# A helical minibinder against a YCII-related protein

The target is a YCII-related domain-containing protein from Bacteroidota, with the sequence: MKKTIVTRHRVGNFDTWLKGHQDRLDIFGPAMSGLKTFQDANDPNSVVMVIEVTDMDKFEAILKDPSNDTLKKKHTVLEPITLSMQVEP

The starting binder, 65 residues long, is: SLEEQAEILEREIAALEEEKERTLEEAKAQGASDEDLRAIRMAFLRELAPLWSRLIKVEERIANQ

Co-folded model of the target and the binder:
Amino acid sequence: MKKTIVTRHRVGNFDTWLKGHQDRLDIFGPAMSGLKTFQDANDPNSVVMVIEVTDMDKFEAILKDPSNDTLKKKHTVLEPITLSMQVEP
Amino acid sequence: SLEEQAEILEREIAALEEEKERTLEEAKAQGASDEDLRAIRMAFLRELAPLWSRLIKVEERIANQ
């Protein structure tokens, strides 16, 4: 079942983080059909991703996999990462 | 030394990244699909990740000297 999920977090270096785009596509690819990446209009180190999730269980497993923590550090991802789920009014 | 450990890890990472790029280039020349290319990138990611983890830890220790 498809769900649109929105994430937001800060980064230590935007250019470094952006170079990780292919890694994010590869890692999350089994669980998603699309990824759009945004930079906050007023804070260049605040980023948003809009993700079309096709398998929520796989998506959660990937998010919680500690082997991906190294990649987050490499791409300068800063906690907290906020996650917003699509809701139906 | 910590600086020597970092240099060794950086060389190993660079070598593996060069091998990845050659492997991807050869695969593209052979008509590899996007799925095949992803599989290659994921295999190299598994090899690179522990090296990145070790380098990050070494760099943190250098910063804390």

The site lies on helices of the target. One part comprises Gln22, Asp23, Asp26, Ile27 and Pro30, with acidic side chains beside nonpolar ones. The other comprises Ser67, Thr70, Leu71, Lys73 and Lys74, and offers small hydroxyl groups, hydrocarbon surface and positive charge.

The starting binder meets this site with its second helix. Its Arg38 hydrogen-bonds to the backbone of target Asp26 and rests against that residue and Pro30, while its Arg41 lies against target Gln22 and Asp26 and forms a salt bridge with the latter. Further along the binder, Met42 touches target Asp26 and Ile27, Leu45 touches target Ile27 and Leu71, Trp52 meets target Leu71 and Lys74, and Ile56 reaches target Lys73.

All structures and binding outcomes here are computational estimates, and none has been measured. Each candidate is made by changing binder residues in the incumbent, the best design up to that point.

1. Lysine in place of Leu45 is expected to reduce affinity, and the starting design remains the incumbent. The leucine lies against target Ile27 and Leu71, whereas the candidate cannot be placed reliably on the target. A charged amino group is probably a poor partner for these hydrocarbon side chains.

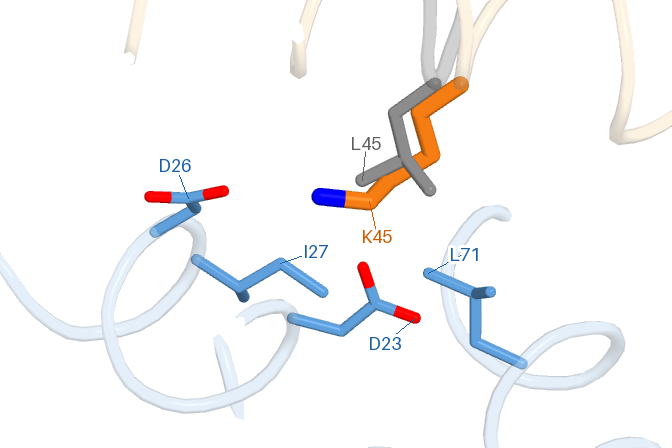
Lysine in place of Leu45 beside target Asp23, Asp26, Ile27 and Leu71, with the old side chain gray, the new one orange and target residues blue. In every panel, a dashed line is a polar contact in that particular model; the text goes by what most predictions agree on, which may be fewer bonds.

2. With valine in place of Ile56, the candidate is far less likely to bind, by the model, and is set aside. Isoleucine rests against target Lys73, but no dependable complex emerges with valine. The change keeps the branching and removes just one carbon, which suggests that reaching the lysine takes the full length of isoleucine.

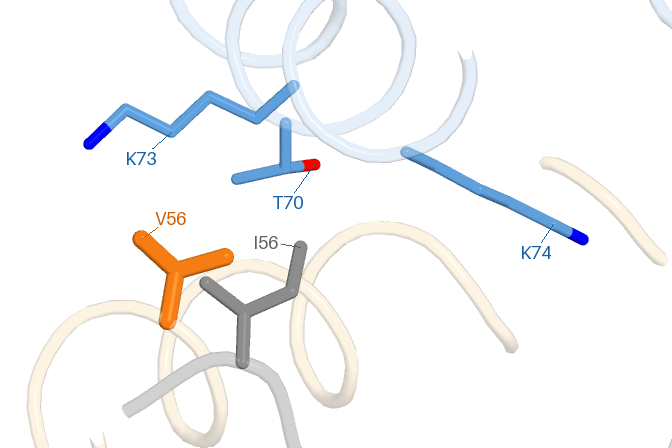
Valine in place of Ile56, with target Thr70, Lys73 and Lys74.

3. Methionine in place of both Leu45 and Glu60 lowers the expected affinity, so the incumbent stands. Leu45 sits against target Ile27 and Leu71, while Glu60 only grazes target Lys73, and the candidate's own contacts are uncertain. Flexible methionine may fit the nonpolar patch less snugly than leucine, but the effects of the two changes cannot be separated.

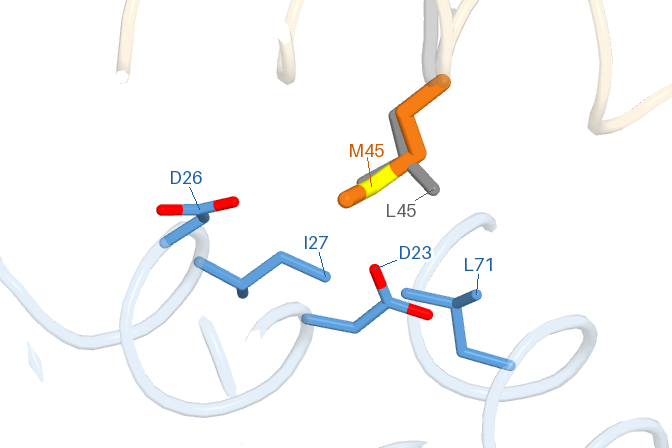
Methionine in place of Leu45, with target Asp23, Asp26, Ile27 and Leu71.

4. Threonine in place of Ala49 is expected to enhance affinity, and this candidate becomes the incumbent. Alanine scarcely reaches target Thr70, whereas threonine settles against it. The larger, branched side chain plausibly fills space left open between the helix and the target.

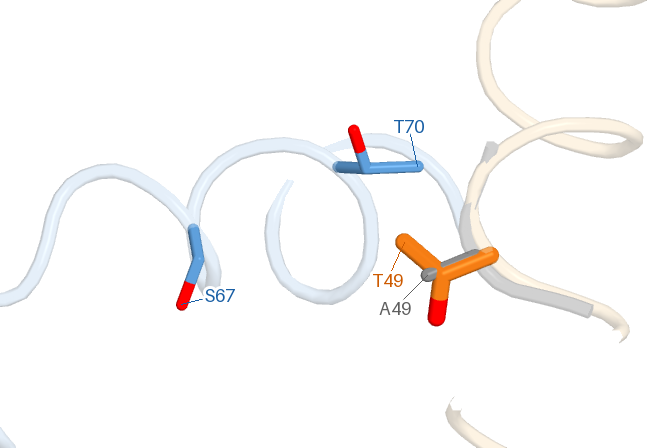
Threonine in place of Ala49, with target Ser67 and Thr70.

5. Glutamine in place of Arg38, together with histidine in place of Leu45, makes binding much less likely, by the model. Neither is kept. In the incumbent, the arginine hydrogen-bonds to the backbone of target Asp26 and the leucine covers target Ile27 and Leu71; the candidate has no well-defined bound position. Glutamine's shorter reach or histidine's polar ring could be responsible, or both.

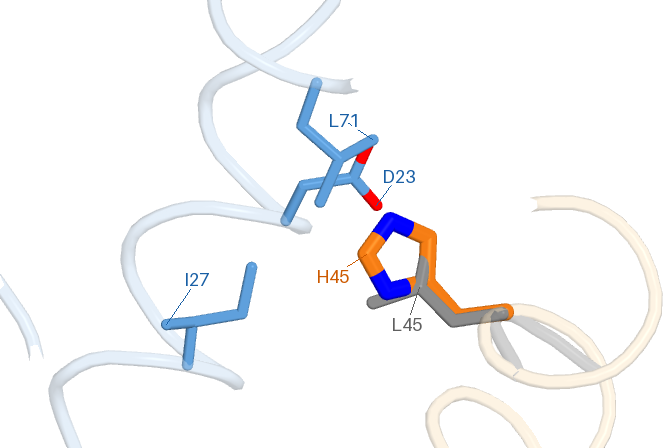
Histidine in place of Leu45, laid onto the earlier design's pose, with target Asp23, Ile27 and Leu71.

6. This candidate has lysine in place of Arg41 and valine in place of Thr49. Its expected affinity falls sharply, and it is dropped. The salt bridge to target Asp26 and the contact with target Thr70 cannot be traced in so uncertain a complex. Lysine keeps the charge but lacks arginine's flat, multiply hydrogen-bonding guanidinium group, while valine trades a hydroxyl for a methyl. Either difference may contribute.

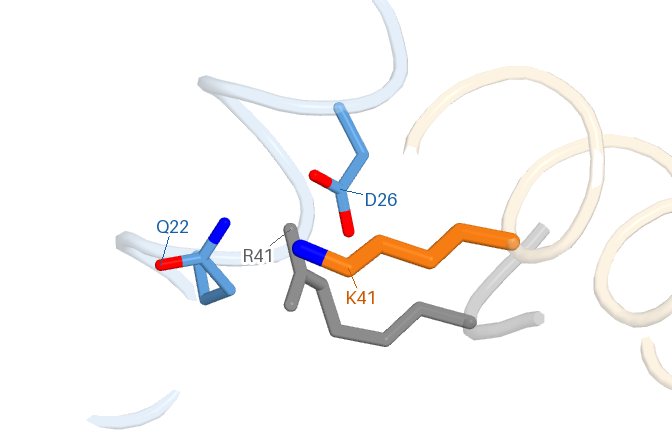
Lysine in place of Arg41, with target Gln22 and Asp26.

7. Glutamate in place of Arg38 and glutamine in place of Arg41 are together expected to reduce affinity greatly, leaving the incumbent as it is. Both arginines engage target Asp26, and without them no convincing arrangement is found. The changes remove positive charge and add negative charge near an acidic surface, so repulsion may compound the loss of the salt bridge.

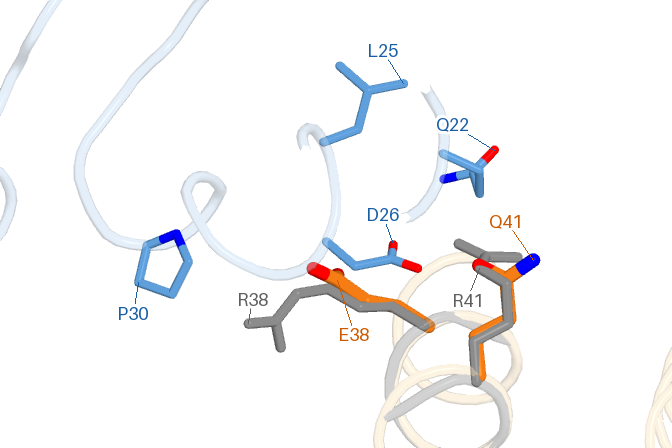
Glutamate in place of Arg38 and glutamine in place of Arg41, laid onto the earlier design's pose, with target Gln22, Leu25, Asp26 and Pro30.

8. Valine in place of the binder's Thr23 leaves predicted affinity essentially unchanged and is not adopted. The position is on the first helix, where neither side chain keeps in touch with the target. Exchanging a hydroxyl for a methyl there apparently matters little to recognition.

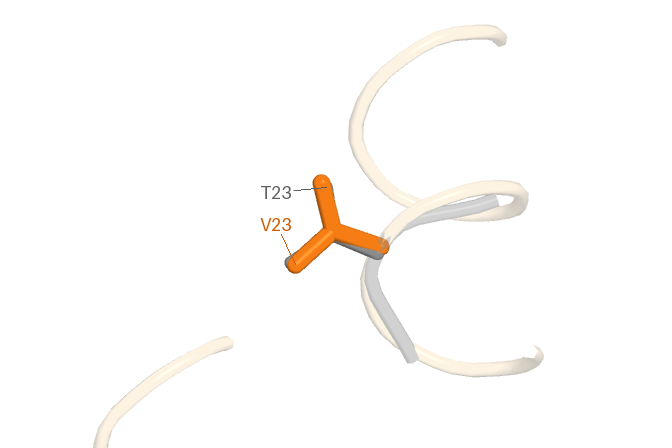
Valine in place of binder Thr23, with no target residue near enough to be drawn.

9. With histidine in place of Arg46 and tyrosine in place of Trp52, the candidate is more likely to bind, by the model, and both changes pass into the new incumbent. Position 46 makes no lasting contact with the target before or after. Tyrosine meets target Leu71 and Lys74 just as tryptophan does, and either aromatic ring suits a leucine and the hydrocarbon stem of a lysine. The contacts do not explain the gain, and neither change can be credited alone.

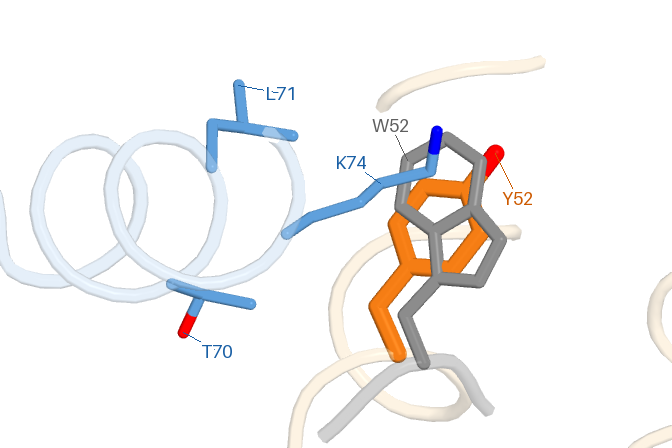
Tyrosine in place of Trp52, with target Thr70, Leu71 and Lys74.

10. Threonine in place of Arg38, with leucine in place of Tyr52, brings a large drop in expected affinity, and the incumbent holds. The arginine lies across target Asp26 and Pro30 and the tyrosine against target Leu71 and Lys74, but their replacements cannot be located with confidence. Threonine is probably too short for the backbone hydrogen bond, and leucine lacks a flat ring. The share of each is unknown.

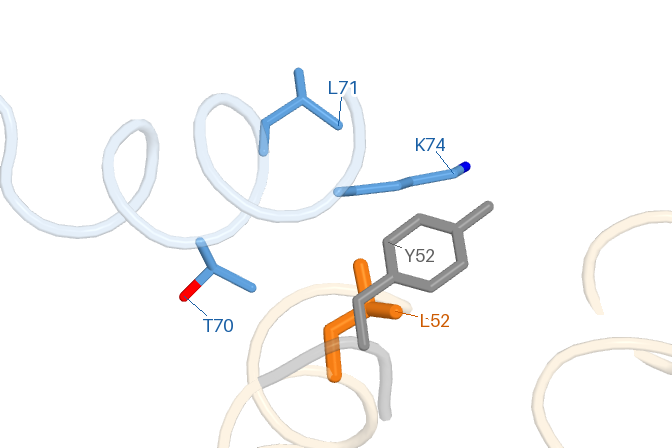
Leucine in place of Tyr52, with target Thr70, Leu71 and Lys74.

11. Given glutamine in place of Glu12, the candidate is about as likely to bind as the incumbent, by the model, and the glutamate stays. Neither residue engages the target consistently from this position on the binder's first helix, so the charge there seems to count for little.

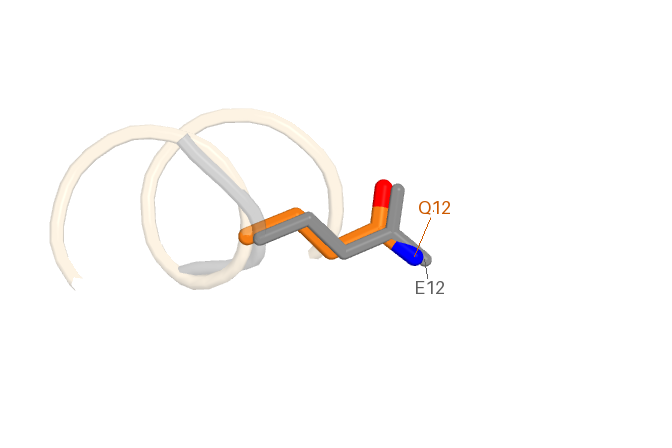
Glutamine in place of binder Glu12, with no target residue close enough to show.

12. Histidine in place of Arg41 is expected to reduce affinity severely and is discarded. Arginine lies along target Gln22 and pairs with target Asp26, whereas the histidine candidate yields no trustworthy complex. Being shorter and mostly uncharged at neutral pH, histidine is unlikely to sustain the salt bridge.

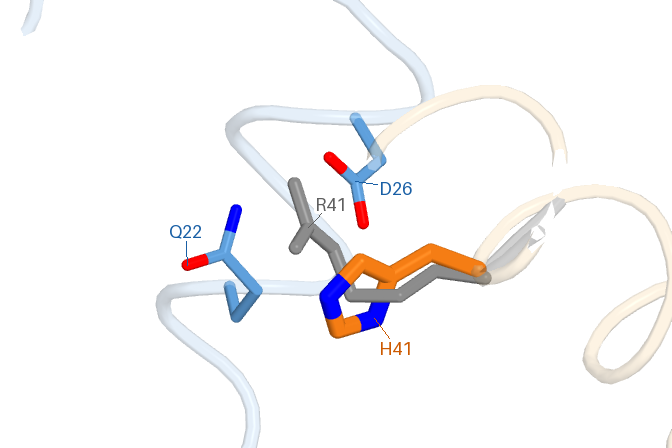
Histidine in place of Arg41, laid onto the earlier design's pose, with target Gln22 and Asp26.

13. Tyrosine in place of Thr49 makes binding less likely, by the model, so threonine is retained. In the present incumbent, threonine touches target Ser67 as well as Thr70. Tyrosine keeps the contact with target Ser67 and reaches Leu71, but loses Thr70. Its long ring may be too bulky to sit closely in this space.

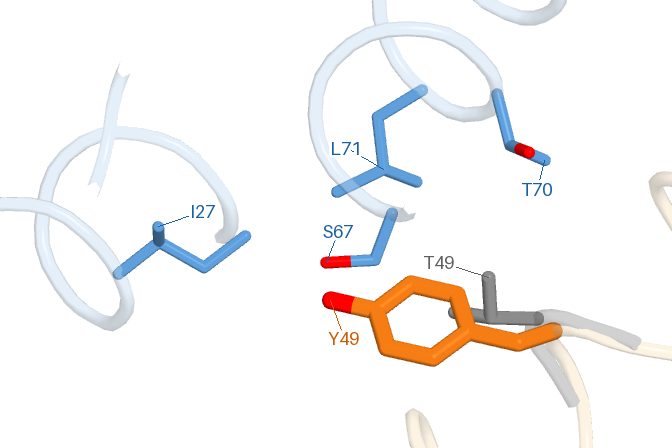
Tyrosine in place of Thr49, with target Ile27, Ser67, Thr70 and Leu71.

14. With lysine in place of Tyr52, expected affinity is far lower, and the change is not kept. The tyrosine rests on target Leu71 and Lys74, while the candidate's placement is unresolved. A likely reason is that a broad aromatic surface gives way to a thin chain that carries positive charge toward the target's own lysines.

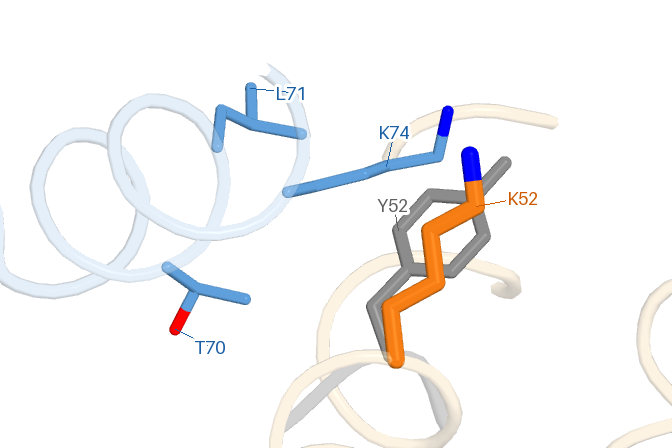
Lysine in place of Tyr52, laid onto the earlier design's pose, with target Thr70, Leu71 and Lys74.

15. Phenylalanine in place of Arg41 and histidine in place of Tyr52 give a candidate that is much less likely to bind, by the model. The incumbent remains. No reliable contacts succeed those with target Gln22 and Asp26, or with target Leu71 and Lys74. Phenylalanine cannot form a salt bridge, and histidine offers a smaller, more polar ring than tyrosine, so both parts of the interface may suffer.

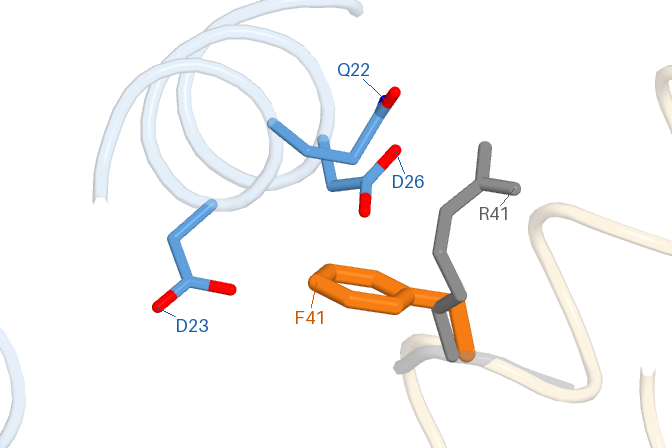
Phenylalanine in place of Arg41, laid onto the earlier design's pose, with target Gln22, Asp23 and Asp26.

16. Glutamine in place of Arg41, now on its own, is expected to reduce affinity greatly and is set aside. The incumbent's salt bridge to target Asp26 is no longer possible, and the bound arrangement becomes doubtful. Since glutamine can still donate hydrogen bonds, polarity alone appears to be no substitute for arginine's charge and reach.

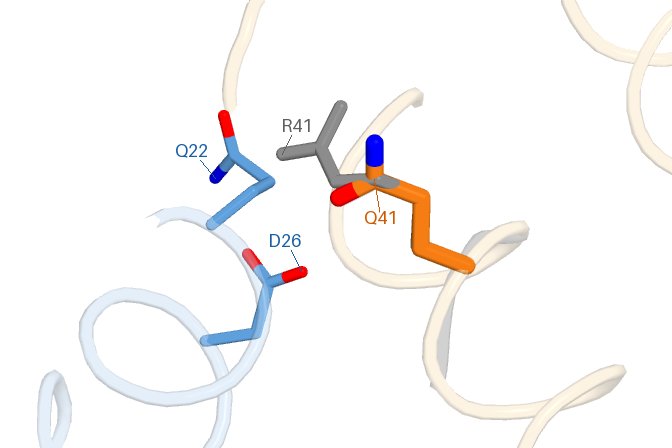
Glutamine in place of Arg41, laid onto the earlier design's pose, with target Gln22 and Asp26.

17. A candidate with glutamine in place of Leu45 is far less likely to bind, by the model, and leucine stays. Its contacts with target Ile27 and Leu71 have no dependable counterpart in the candidate. Glutamine is similar in size, but burying an amide against hydrocarbon is costly. Together with the lysine result, this suggests that the position needs a nonpolar side chain.

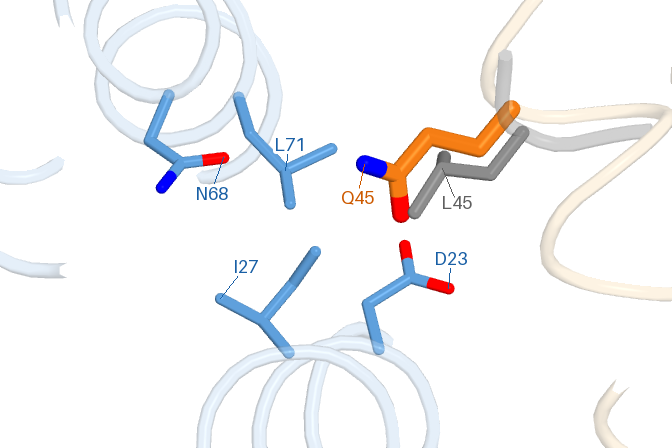
Glutamine in place of Leu45, with target Asp23, Ile27, Asn68 and Leu71.

18. Lysine in place of Arg41, combined with alanine in place of Tyr52, lowers expected affinity steeply, and neither is carried forward. The binder now sits differently on the target. Its Lys41 has no stable partner, leaving the salt bridge to target Asp26 unmade, and its Ala52 touches target Lys73 and Lys74 instead of Leu71 and Lys74. Loss of the guanidinium, the ring or both may allow the shift.

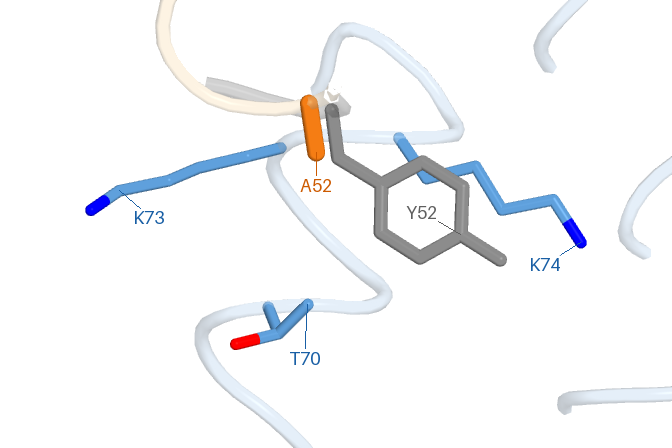
Alanine in place of Tyr52, with the old binder laid onto the new pose beside target Thr70, Lys73 and Lys74.

19. Isoleucine in place of Thr49 is expected to enhance affinity, and the candidate takes over as incumbent. Isoleucine preserves threonine's contacts with target Ser67 and Thr70 and also reaches target Leu71, which tyrosine gains only while giving up Thr70. The hydroxyl thus seems dispensable, and a branched side chain of moderate size appears to fill the space better than either alanine or a large ring.

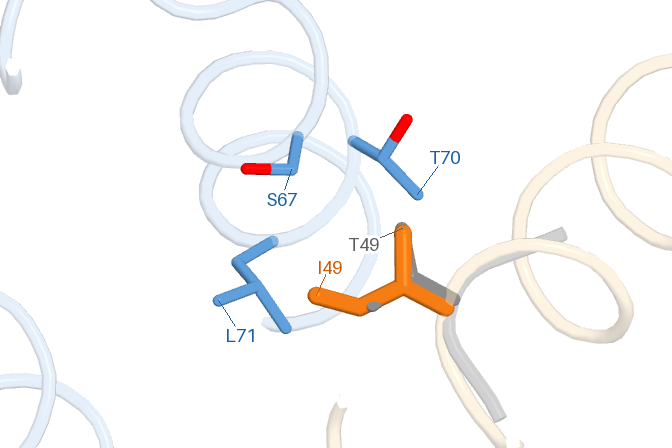
Isoleucine in place of Thr49, with target Ser67, Thr70 and Leu71.

The best design overall is candidate 19: SLEEQAEILEREIAALEEEKERTLEEAKAQGASDEDLRAIRMAFLHELIPLYSRLIKVEERIANQ

It carries histidine in place of Arg46, isoleucine in place of Ala49 and tyrosine in place of Trp52. By the model, it is far more likely to bind than the starting design, and its interface is predicted with confidence.

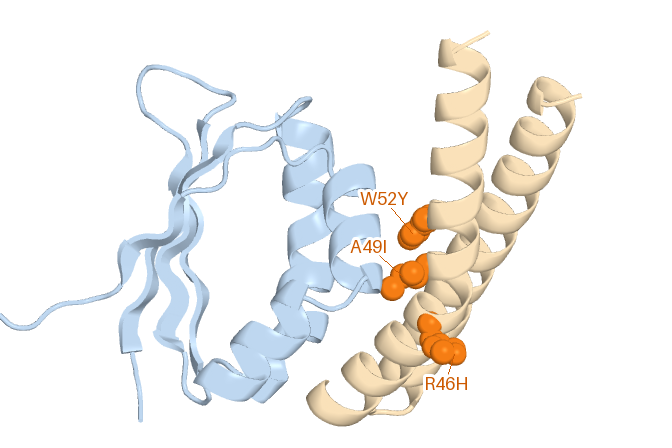
The whole final complex, with the target pale blue, the binder pale orange and the side chains that differ from the start as orange spheres.

For this target, the predictions favor a helix that presents arginines to the acidic part of the site and nonpolar surface to the rest. Binder Arg41, paired with target Asp26, has the strongest support, since every candidate that replaces it is predicted to be far worse. Binder Arg38 adds a hydrogen bond to the target's backbone, though it is only ever changed alongside another residue. Binder Met42 lies against target Asp26 and Ile27 and remains untested.

Along the rest of the binder's helix, the predictions favor leucine at 45 for target Ile27 and Leu71, isoleucine at 49 for target Ser67, Thr70 and Leu71, a large aromatic ring such as tyrosine's at 52 for target Leu71 and Lys74, and isoleucine at 56 for target Lys73. They argue against giving up arginine at 41, putting a polar or charged group at 45, oversizing 49, placing lysine at 52 or shortening 56, and they are largely indifferent to the changes tried on the first helix.